# Reshaping a nanobody against a viral peptidase

A tryptophan sits on a loop of today's target, a peptidase from a viral metagenome, and offers a binder its broad aromatic ring. Around it lie more loops and some strands carrying a mix of greasy and charged side chains. Our binder is a nanobody, and we number both chains sequentially, without an antibody scheme. Every structure and verdict you will meet is a computer's prediction of the interface, with no experiment behind it.

The target, possibly one domain of the protein: MKTKKQILNKKVTEAFVKKNTWFSGTTRMNLGWGNGYVVIPKGHKLHGKSYDEIHNLIPSLRVNGGLTFSKDANNLDWDELPENSKDGWVVGFDTVRYGDTFERWSKENVIAEAEKLKKQLEKYV

The starting nanobody: QVQLVETGGGLVQPGGSLRLSCTASGFTIEYYASTWYRQAPGKQRELVAVIMAQSGRTNYTDSVRGRFTISRDNTKNMVYLQMNSLKPEDTAVYYCNVQGGTSWGQGTQVTVSS

Backbone model:
Amino acid sequence: MKTKKQILNKKVTEAFVKKNTWFSGTTRMNLGWGNGYVVIPKGHKLHGKSYDEIHNLIPSLRVNGGLTFSKDANNLDWDELPENSKDGWVVGFDTVRYGDTFERWSKENVIAEAEKLKKQLEKYV
Amino acid sequence: QVQLVETGGGLVQPGGSLRLSCTASGFTIEYYASTWYRQAPGKQRELVAVIMAQSGRTNYTDSVRGRFTISRDNTKNMVYLQMNSLKPEDTAVYYCNVQGGTSWGQGTQVTVSS
């Protein structure tokens, strides 16, 4: 039986990350470890908005290279999706910009950037 | 069934051009990052170009930057590699793949020689 706290947590944004599968120590293309994402729950004002629309709604939004991904979570078969992602809206950024490196965009730093993205989206009510 | 099939390779003189194609089936290419790799004889497979899901942000290894262009046609479910100003060191088997992909196709041979 779900408690009121568990039901309320279904409406909380959640950050997650996805490893770039091309990363290896043998490639000469030095890119970030992976990409960062936030699941926006159904009912949130940003749910269903494209990444361009979100930037228009939140001109102060800052994340590496801007948002480059927005999609209905139900259309994604990603293992990295949080368990509470059903009907959510996934937005995210990448670390494949010219000048992005694994050193700057380690796993830990991608996680931190995704958490910063989450906090900015949570402030929009 | 998920499949990626590379075509368009061939023999070309230095300075020439080729366009490689990667045909995807069994999934929607737009929602995954797509890549081109190449493997020359006796060398490890190396990442050459990447195009990100949706936005289409691209990046390249320095040896091909300015000469190669990765692109995607979402309506045809295809990824391309336009290769211009080809050099003998570009000789390799070229493979496409996607983020999370676990298998490789046969690739397509590109040979640059006079």

That tryptophan is the target's W22, and binder residues A33, T35, Y37, L47, V50, M52 and Q99 gather around it. The binder's CDR1 loop reaches the target's K71 and D77, while CDR2 spans from T68 and F69 to D94, V96 and R97. We compare each design with the current lead, beginning with this one.

## Y to L at position 31, A to P at position 53, Q to Y at position 99

Together, these changes, one in each CDR, are predicted to be beneficial, and all are carried forward. The binder's L31 still rests against the target's K71 and adds a backbone hydrogen bond to W78, while binder E30 gains a salt bridge to K71. Proline, like alanine, touches the target's F69 and may stiffen CDR2. Position 99 gives up its contacts with the target's K18, K19, N20 and W22. We cannot credit any one change.

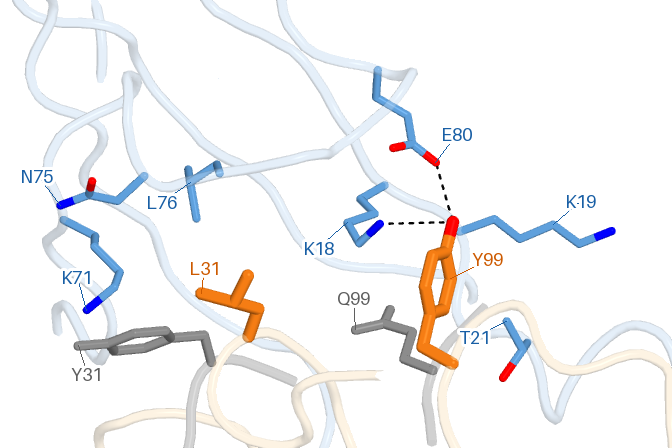
Q to Y at position 99 and Y to L at position 31 near K18, T21 and K71, with old side chains gray, new ones orange and target residues blue. The close-ups each come from a single predicted structure, whose polar contacts are dashed; only those that persist from model to model count as bonds in the text.

## T to D at position 35

This CDR1 change scores below the current lead. Both side chains touch the target's W22, so the contacts alone do not explain it. Probably a carboxylate pays to shed water beside a ring that offers no countercharge.

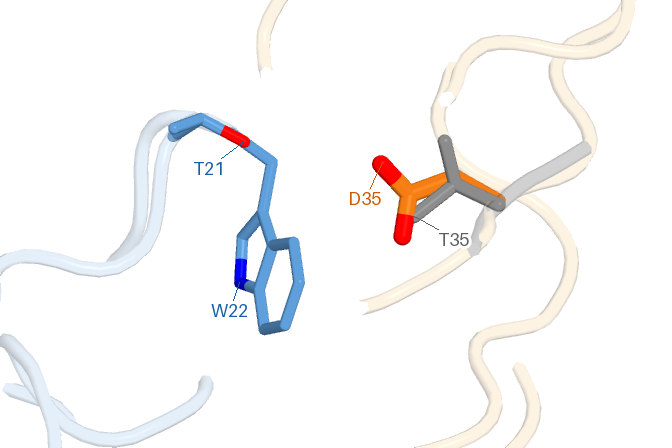
T to D at position 35, beside the target's T21 and W22.

## L to P at position 31, R to I at position 57, G to P at position 100

The combination is predicted to be deleterious. In CDR2, arginine has a salt bridge to the target's D94, a hydrogen bond to the G65 backbone and contact with V96 and R97. Isoleucine keeps only R97. P31 merely grazes the target, P100 makes no lasting contact, and binder Y32 loses its bond to the target's D77. Any of these could contribute.

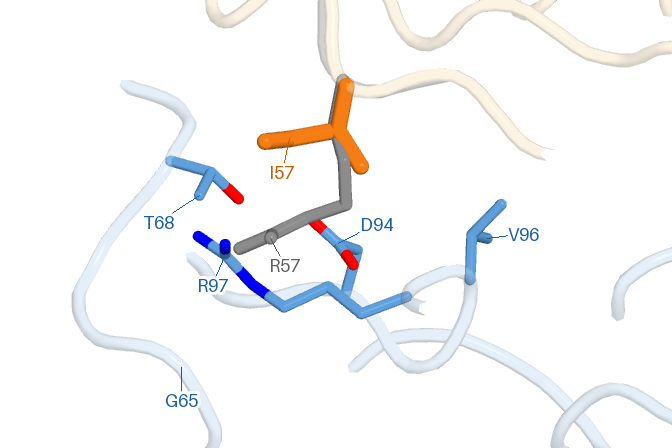
R to I at position 57, with the target's G65, D94, V96 and R97.

## N to D at position 59

Here a lone CDR2 change scores far below the current lead. Asparagine hydrogen-bonds to the backbone of the target's V96 and R97, whereas aspartate only touches the target's L31. The two are nearly the same shape, but aspartate has no amide hydrogen to donate. I infer that this backbone wants a precisely placed donor.

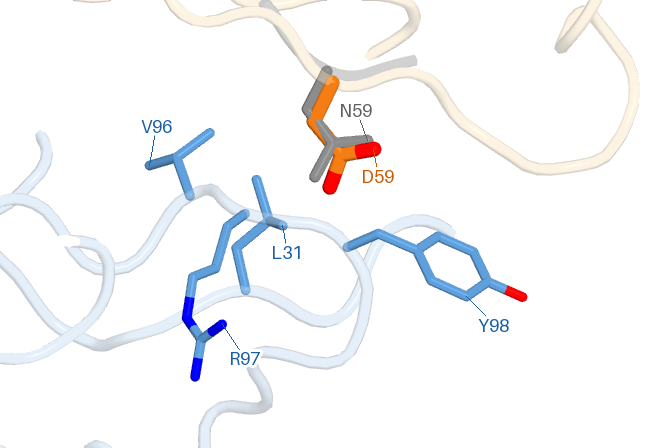
N to D at position 59, facing the target's L31, V96 and R97.

## E to L at position 30, N to K at position 59, G to L at position 100

These changes are predicted to be strongly deleterious. No reliable binding arrangement emerges, so we can only ask what is removed: the acid that pairs with the target's K71, and the amide that bonds to V96 and R97. Glycine at 100 only brushes the target's T21.

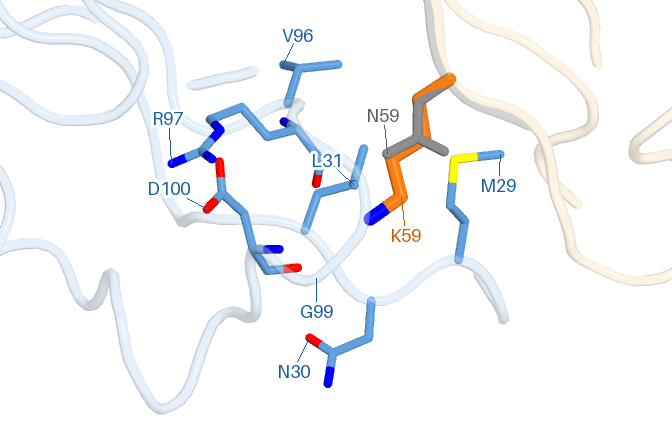
N to K at position 59, overlaid on the current lead's pose near the target's M29, V96 and R97.

## T to L at position 35, M to L at position 52, R to L at position 57

The leucine-rich design falls far below the current lead. Positions 35 and 52 keep their target partners, W22 for one and D94 and V96 for the other. L57 retains only the target's R97, and binder E30 loses K71. The missing salt bridges are plausible culprits, though extra bulk at 35 may also matter.

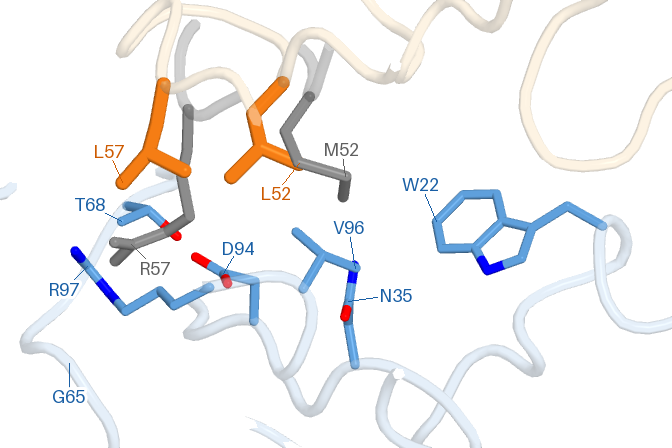
R to L at position 57 and M to L at position 52, near the target's W22, D94 and V96.

## L to H at position 31, P to V at position 53, R to G at position 57

This set is predicted to be markedly deleterious. Histidine stays against the target's K71 but lacks the backbone bond to W78, and valine touches F69 as proline does. Glycine, with no side chain, surrenders everything arginine holds, which looks like the largest loss.

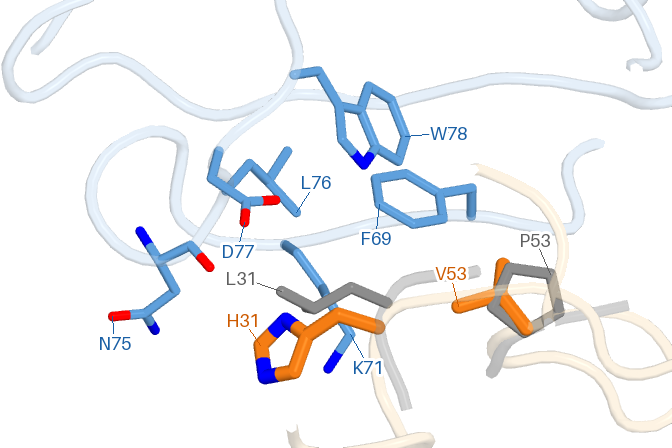
L to H at position 31 and P to V at position 53, with the target's F69, K71 and W78.

## Q to D at position 54

This CDR2 change scores above the current lead and takes its place. Like glutamine, aspartate touches the target's F69 and hydrogen-bonds to the S70 backbone, but it adds a salt bridge to K71. Next door, binder S55 gains hydrogen bonds to the target's T68 backbone and contact with Y51. An acid facing that lysine is the likely reason for the gain.

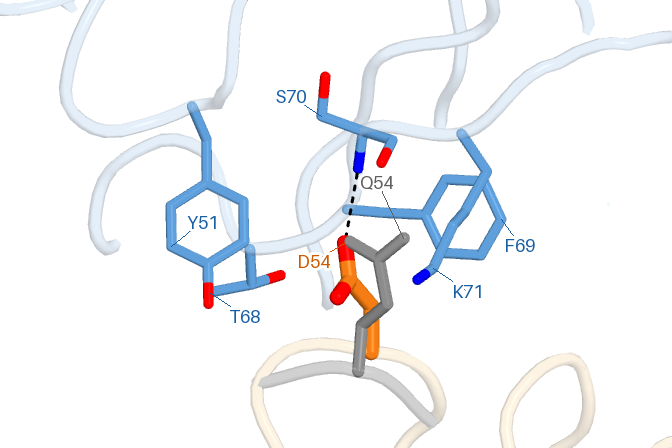
Q to D at position 54, beside the target's F69, S70 and K71.

## Y to A at position 32, V to E at position 50, S to R at position 55

We land far below the current lead, with no dependable model of the complex. Alanine cannot make tyrosine's hydrogen bond to the target's D77. Glutamate brings charge where valine meets the target's W22 and V96, and arginine brings bulk where serine lies against T68. Each is a suspect.

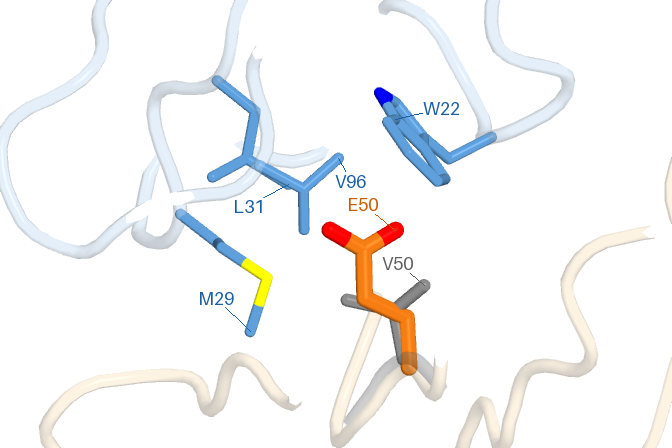
V to E at position 50, overlaid on the current lead's pose near the target's W22 and V96.

## L to P at position 31, Y to F at position 32, G to R at position 101

The trio is predicted to be deleterious. Proline has a backbone bond to the target's W78 but abandons leucine's contacts with K71, N75 and L76. Phenylalanine touches D77 and W78, yet has no hydroxyl to bond with D77. In CDR3, R101 finds no steady partner. The looser fit of CDR1 may be responsible.

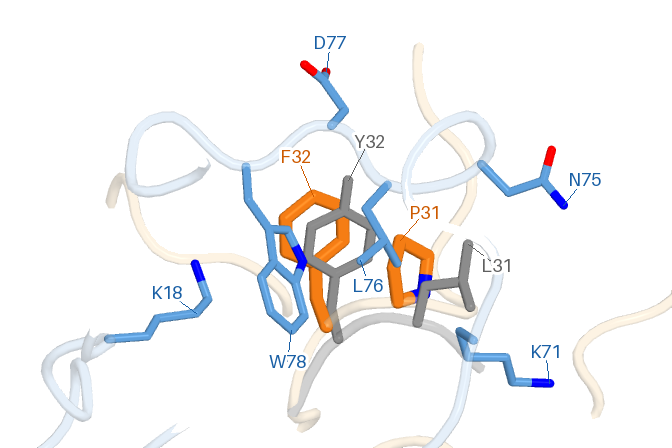
L to P at position 31 and Y to F at position 32, near the target's K71, D77 and W78.

## D to E at position 54

Lengthening the acid is predicted to be neutral, so aspartate stays. Glutamate keeps the contact with the target's F69, the S70 bond and the K71 salt bridge, although binder S55 loosens. Charge seems to matter more here than length.

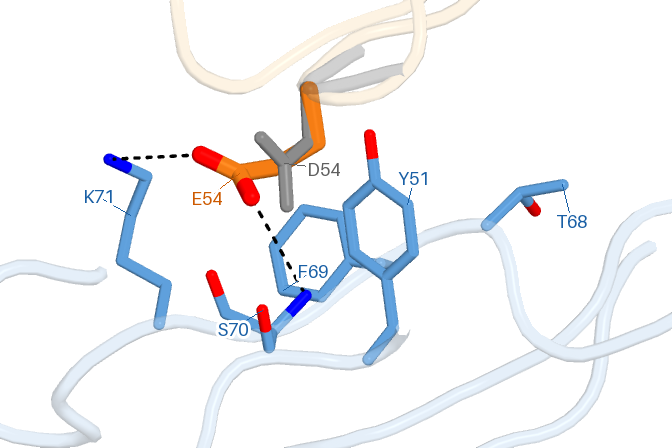
D to E at position 54, with the target's F69, S70 and K71.

## M to F at position 52, N to L at position 59, Y to W at position 99

This design scores well below the current lead, a large drop. F52 keeps the target's W22 and V96 but loses D94. W99 trades a hydrogen bond to the target's D77 for contacts with K18 and T21. L59 touches the target's W22, M29 and V96 but cannot make asparagine's bonds, consistent with the need for a donor there.

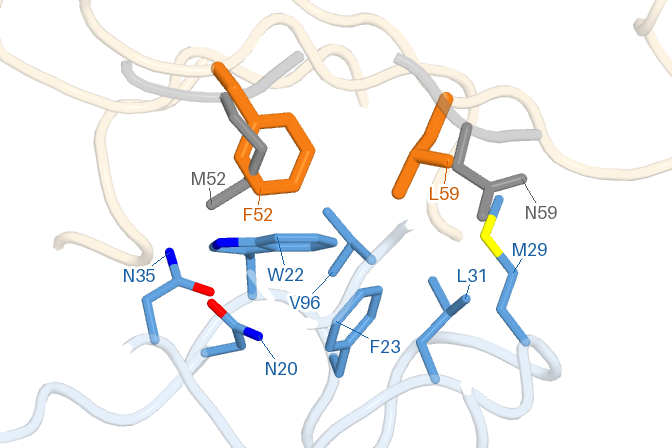
N to L at position 59 and M to F at position 52, among the target's W22, M29 and V96.

## Y to N at position 32

This CDR1 change scores level with the current lead and is not kept. Tyrosine bonds to the target's D77 and leans on W78, while asparagine hydrogen-bonds to W78 instead. Apparently one polar contact can stand in for another.

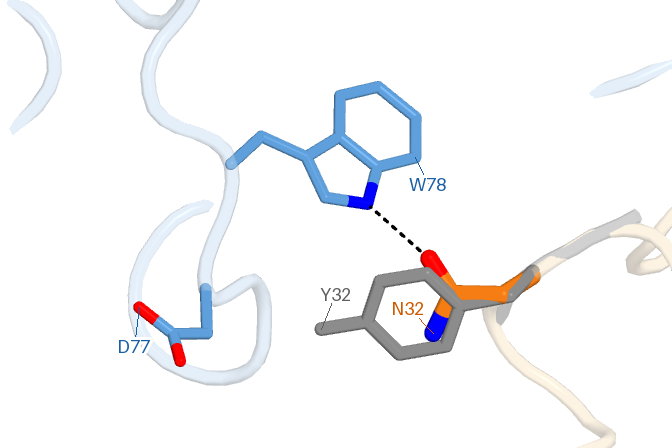
Y to N at position 32, beside the target's D77 and W78.

## L to F at position 31, Y to N at position 32, D to F at position 54

Taken together, these are predicted to be deleterious. F31 keeps the target's N75 and L76 but leaves K71, and N32 hardly reaches the target. F54 touches F69 and K71 without the hydrogen bond or salt bridge, and binder E30 loses its bridge too. Since N32 alone is neutral, suspicion falls on the phenylalanines.

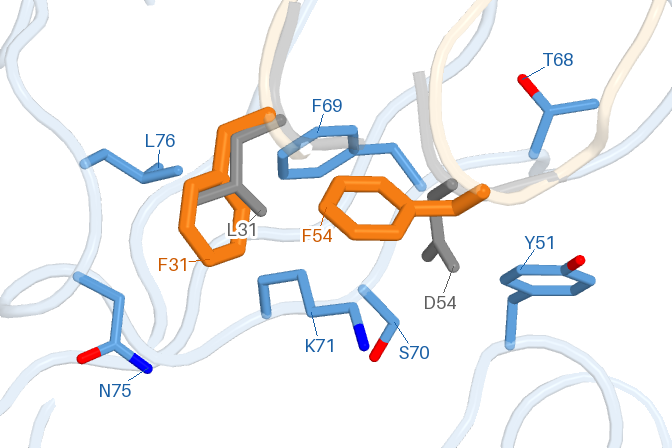
D to F at position 54 and L to F at position 31, near the target's F69, K71 and L76.

## V to Y at position 50

A ring at this CDR2 position is predicted to be strongly deleterious. Tyrosine keeps valine's target partners, W22 and V96, adds the target's M29 and L31, and bonds to the V96 backbone. Meanwhile binder L47 slips off W22, and binder S55 loosens. Crowding is a plausible explanation, and notice that more contact need not mean a better design.

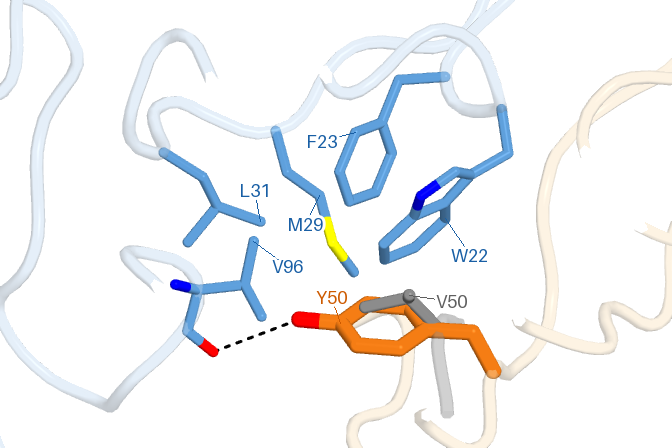
V to Y at position 50, among the target's W22, M29, L31 and V96.

## L to Y at position 31, G to D at position 100, T to D at position 102

The combination is predicted to be beneficial and becomes the current lead. The restored tyrosine covers the target's K71, N75 and L76 as leucine does, and regains the backbone bond to W78. In CDR3, D100 only skims the target's T21, and D102, like threonine, has no steady partner. The acids might act through longer-range electrostatics, but the contacts cannot apportion the gain.

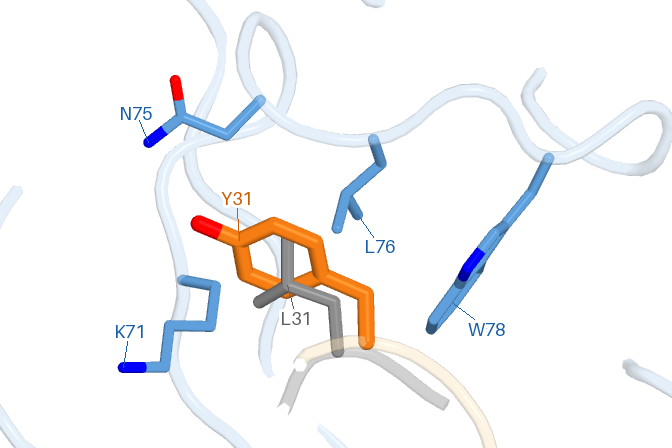
L to Y at position 31, with the target's K71, N75, L76 and W78.

## T to L at position 35, S to N at position 55, N to Y at position 59

These changes score far below the current lead. L35 still touches the target's W22, but binder A33 no longer does. N55 meets the target's Y51 and T68 without serine's backbone-to-backbone bond. Y59 touches the target's L31 and V96 but loses the hydrogen bond to V96, perhaps because its hydroxyl reaches too far.

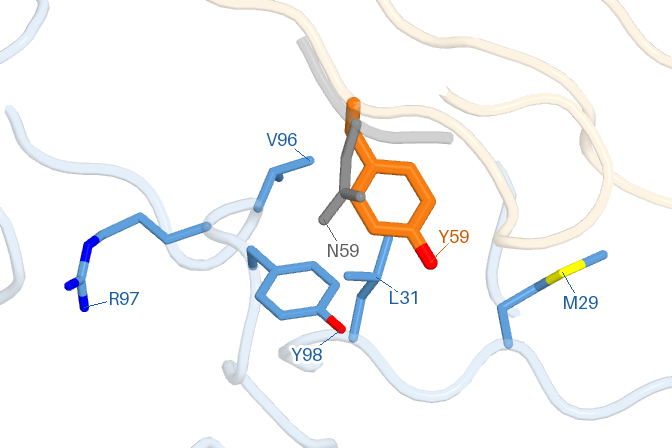
N to Y at position 59, near the target's M29, L31 and V96.

## What this target wants

The best design overall differs from the start by P53, D54, Y99, D100 and D102. It scores far above the starting nanobody, and its interface is predicted with confidence.

Its sequence: QVQLVETGGGLVQPGGSLRLSCTASGFTIEYYASTWYRQAPGKQRELVAVIMPDSGRTNYTDSVRGRFTISRDNTKNMVYLQMNSLKPEDTAVYYCNVYDGDSWGQGTQVTVSS

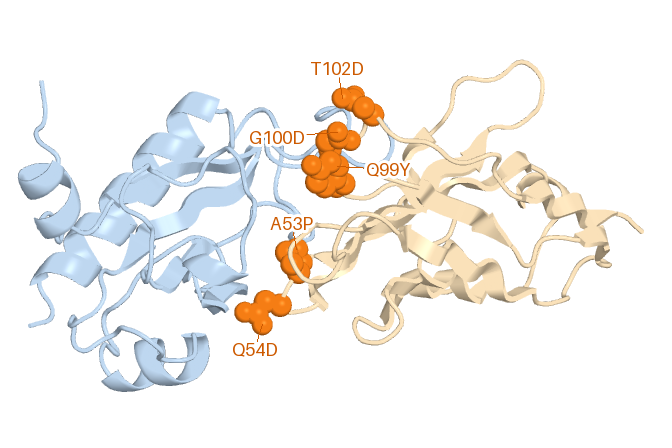
The final complex, with the target pale blue, the binder pale orange and side chains that differ from the start as orange spheres.

Around the target's W22, the predictions favor modest, uncharged side chains: the binder's A33, T35, L47 and V50, with M52 nearby against V96. Avoid an acid at 35 or a tyrosine at 50.

For the target's K71, they favor acids: binder E30, and either aspartate or glutamate at 54. Alongside, binder P53 meets F69 and S55 lies against T68. Binder Y31 covers the target's N75 and L76, and position 32 accepts tyrosine or asparagine.

Along the target's D94 to R97 loop, they favor keeping binder N59 for its backbone hydrogen bond and R57 for its salt bridge. Every design replacing either scores lower, though only N to D at position 59 is tested alone. CDR3 ends with little direct contact, so the predictions favor preserving these polar pairings in CDR1 and CDR2 over trading them for greasy bulk.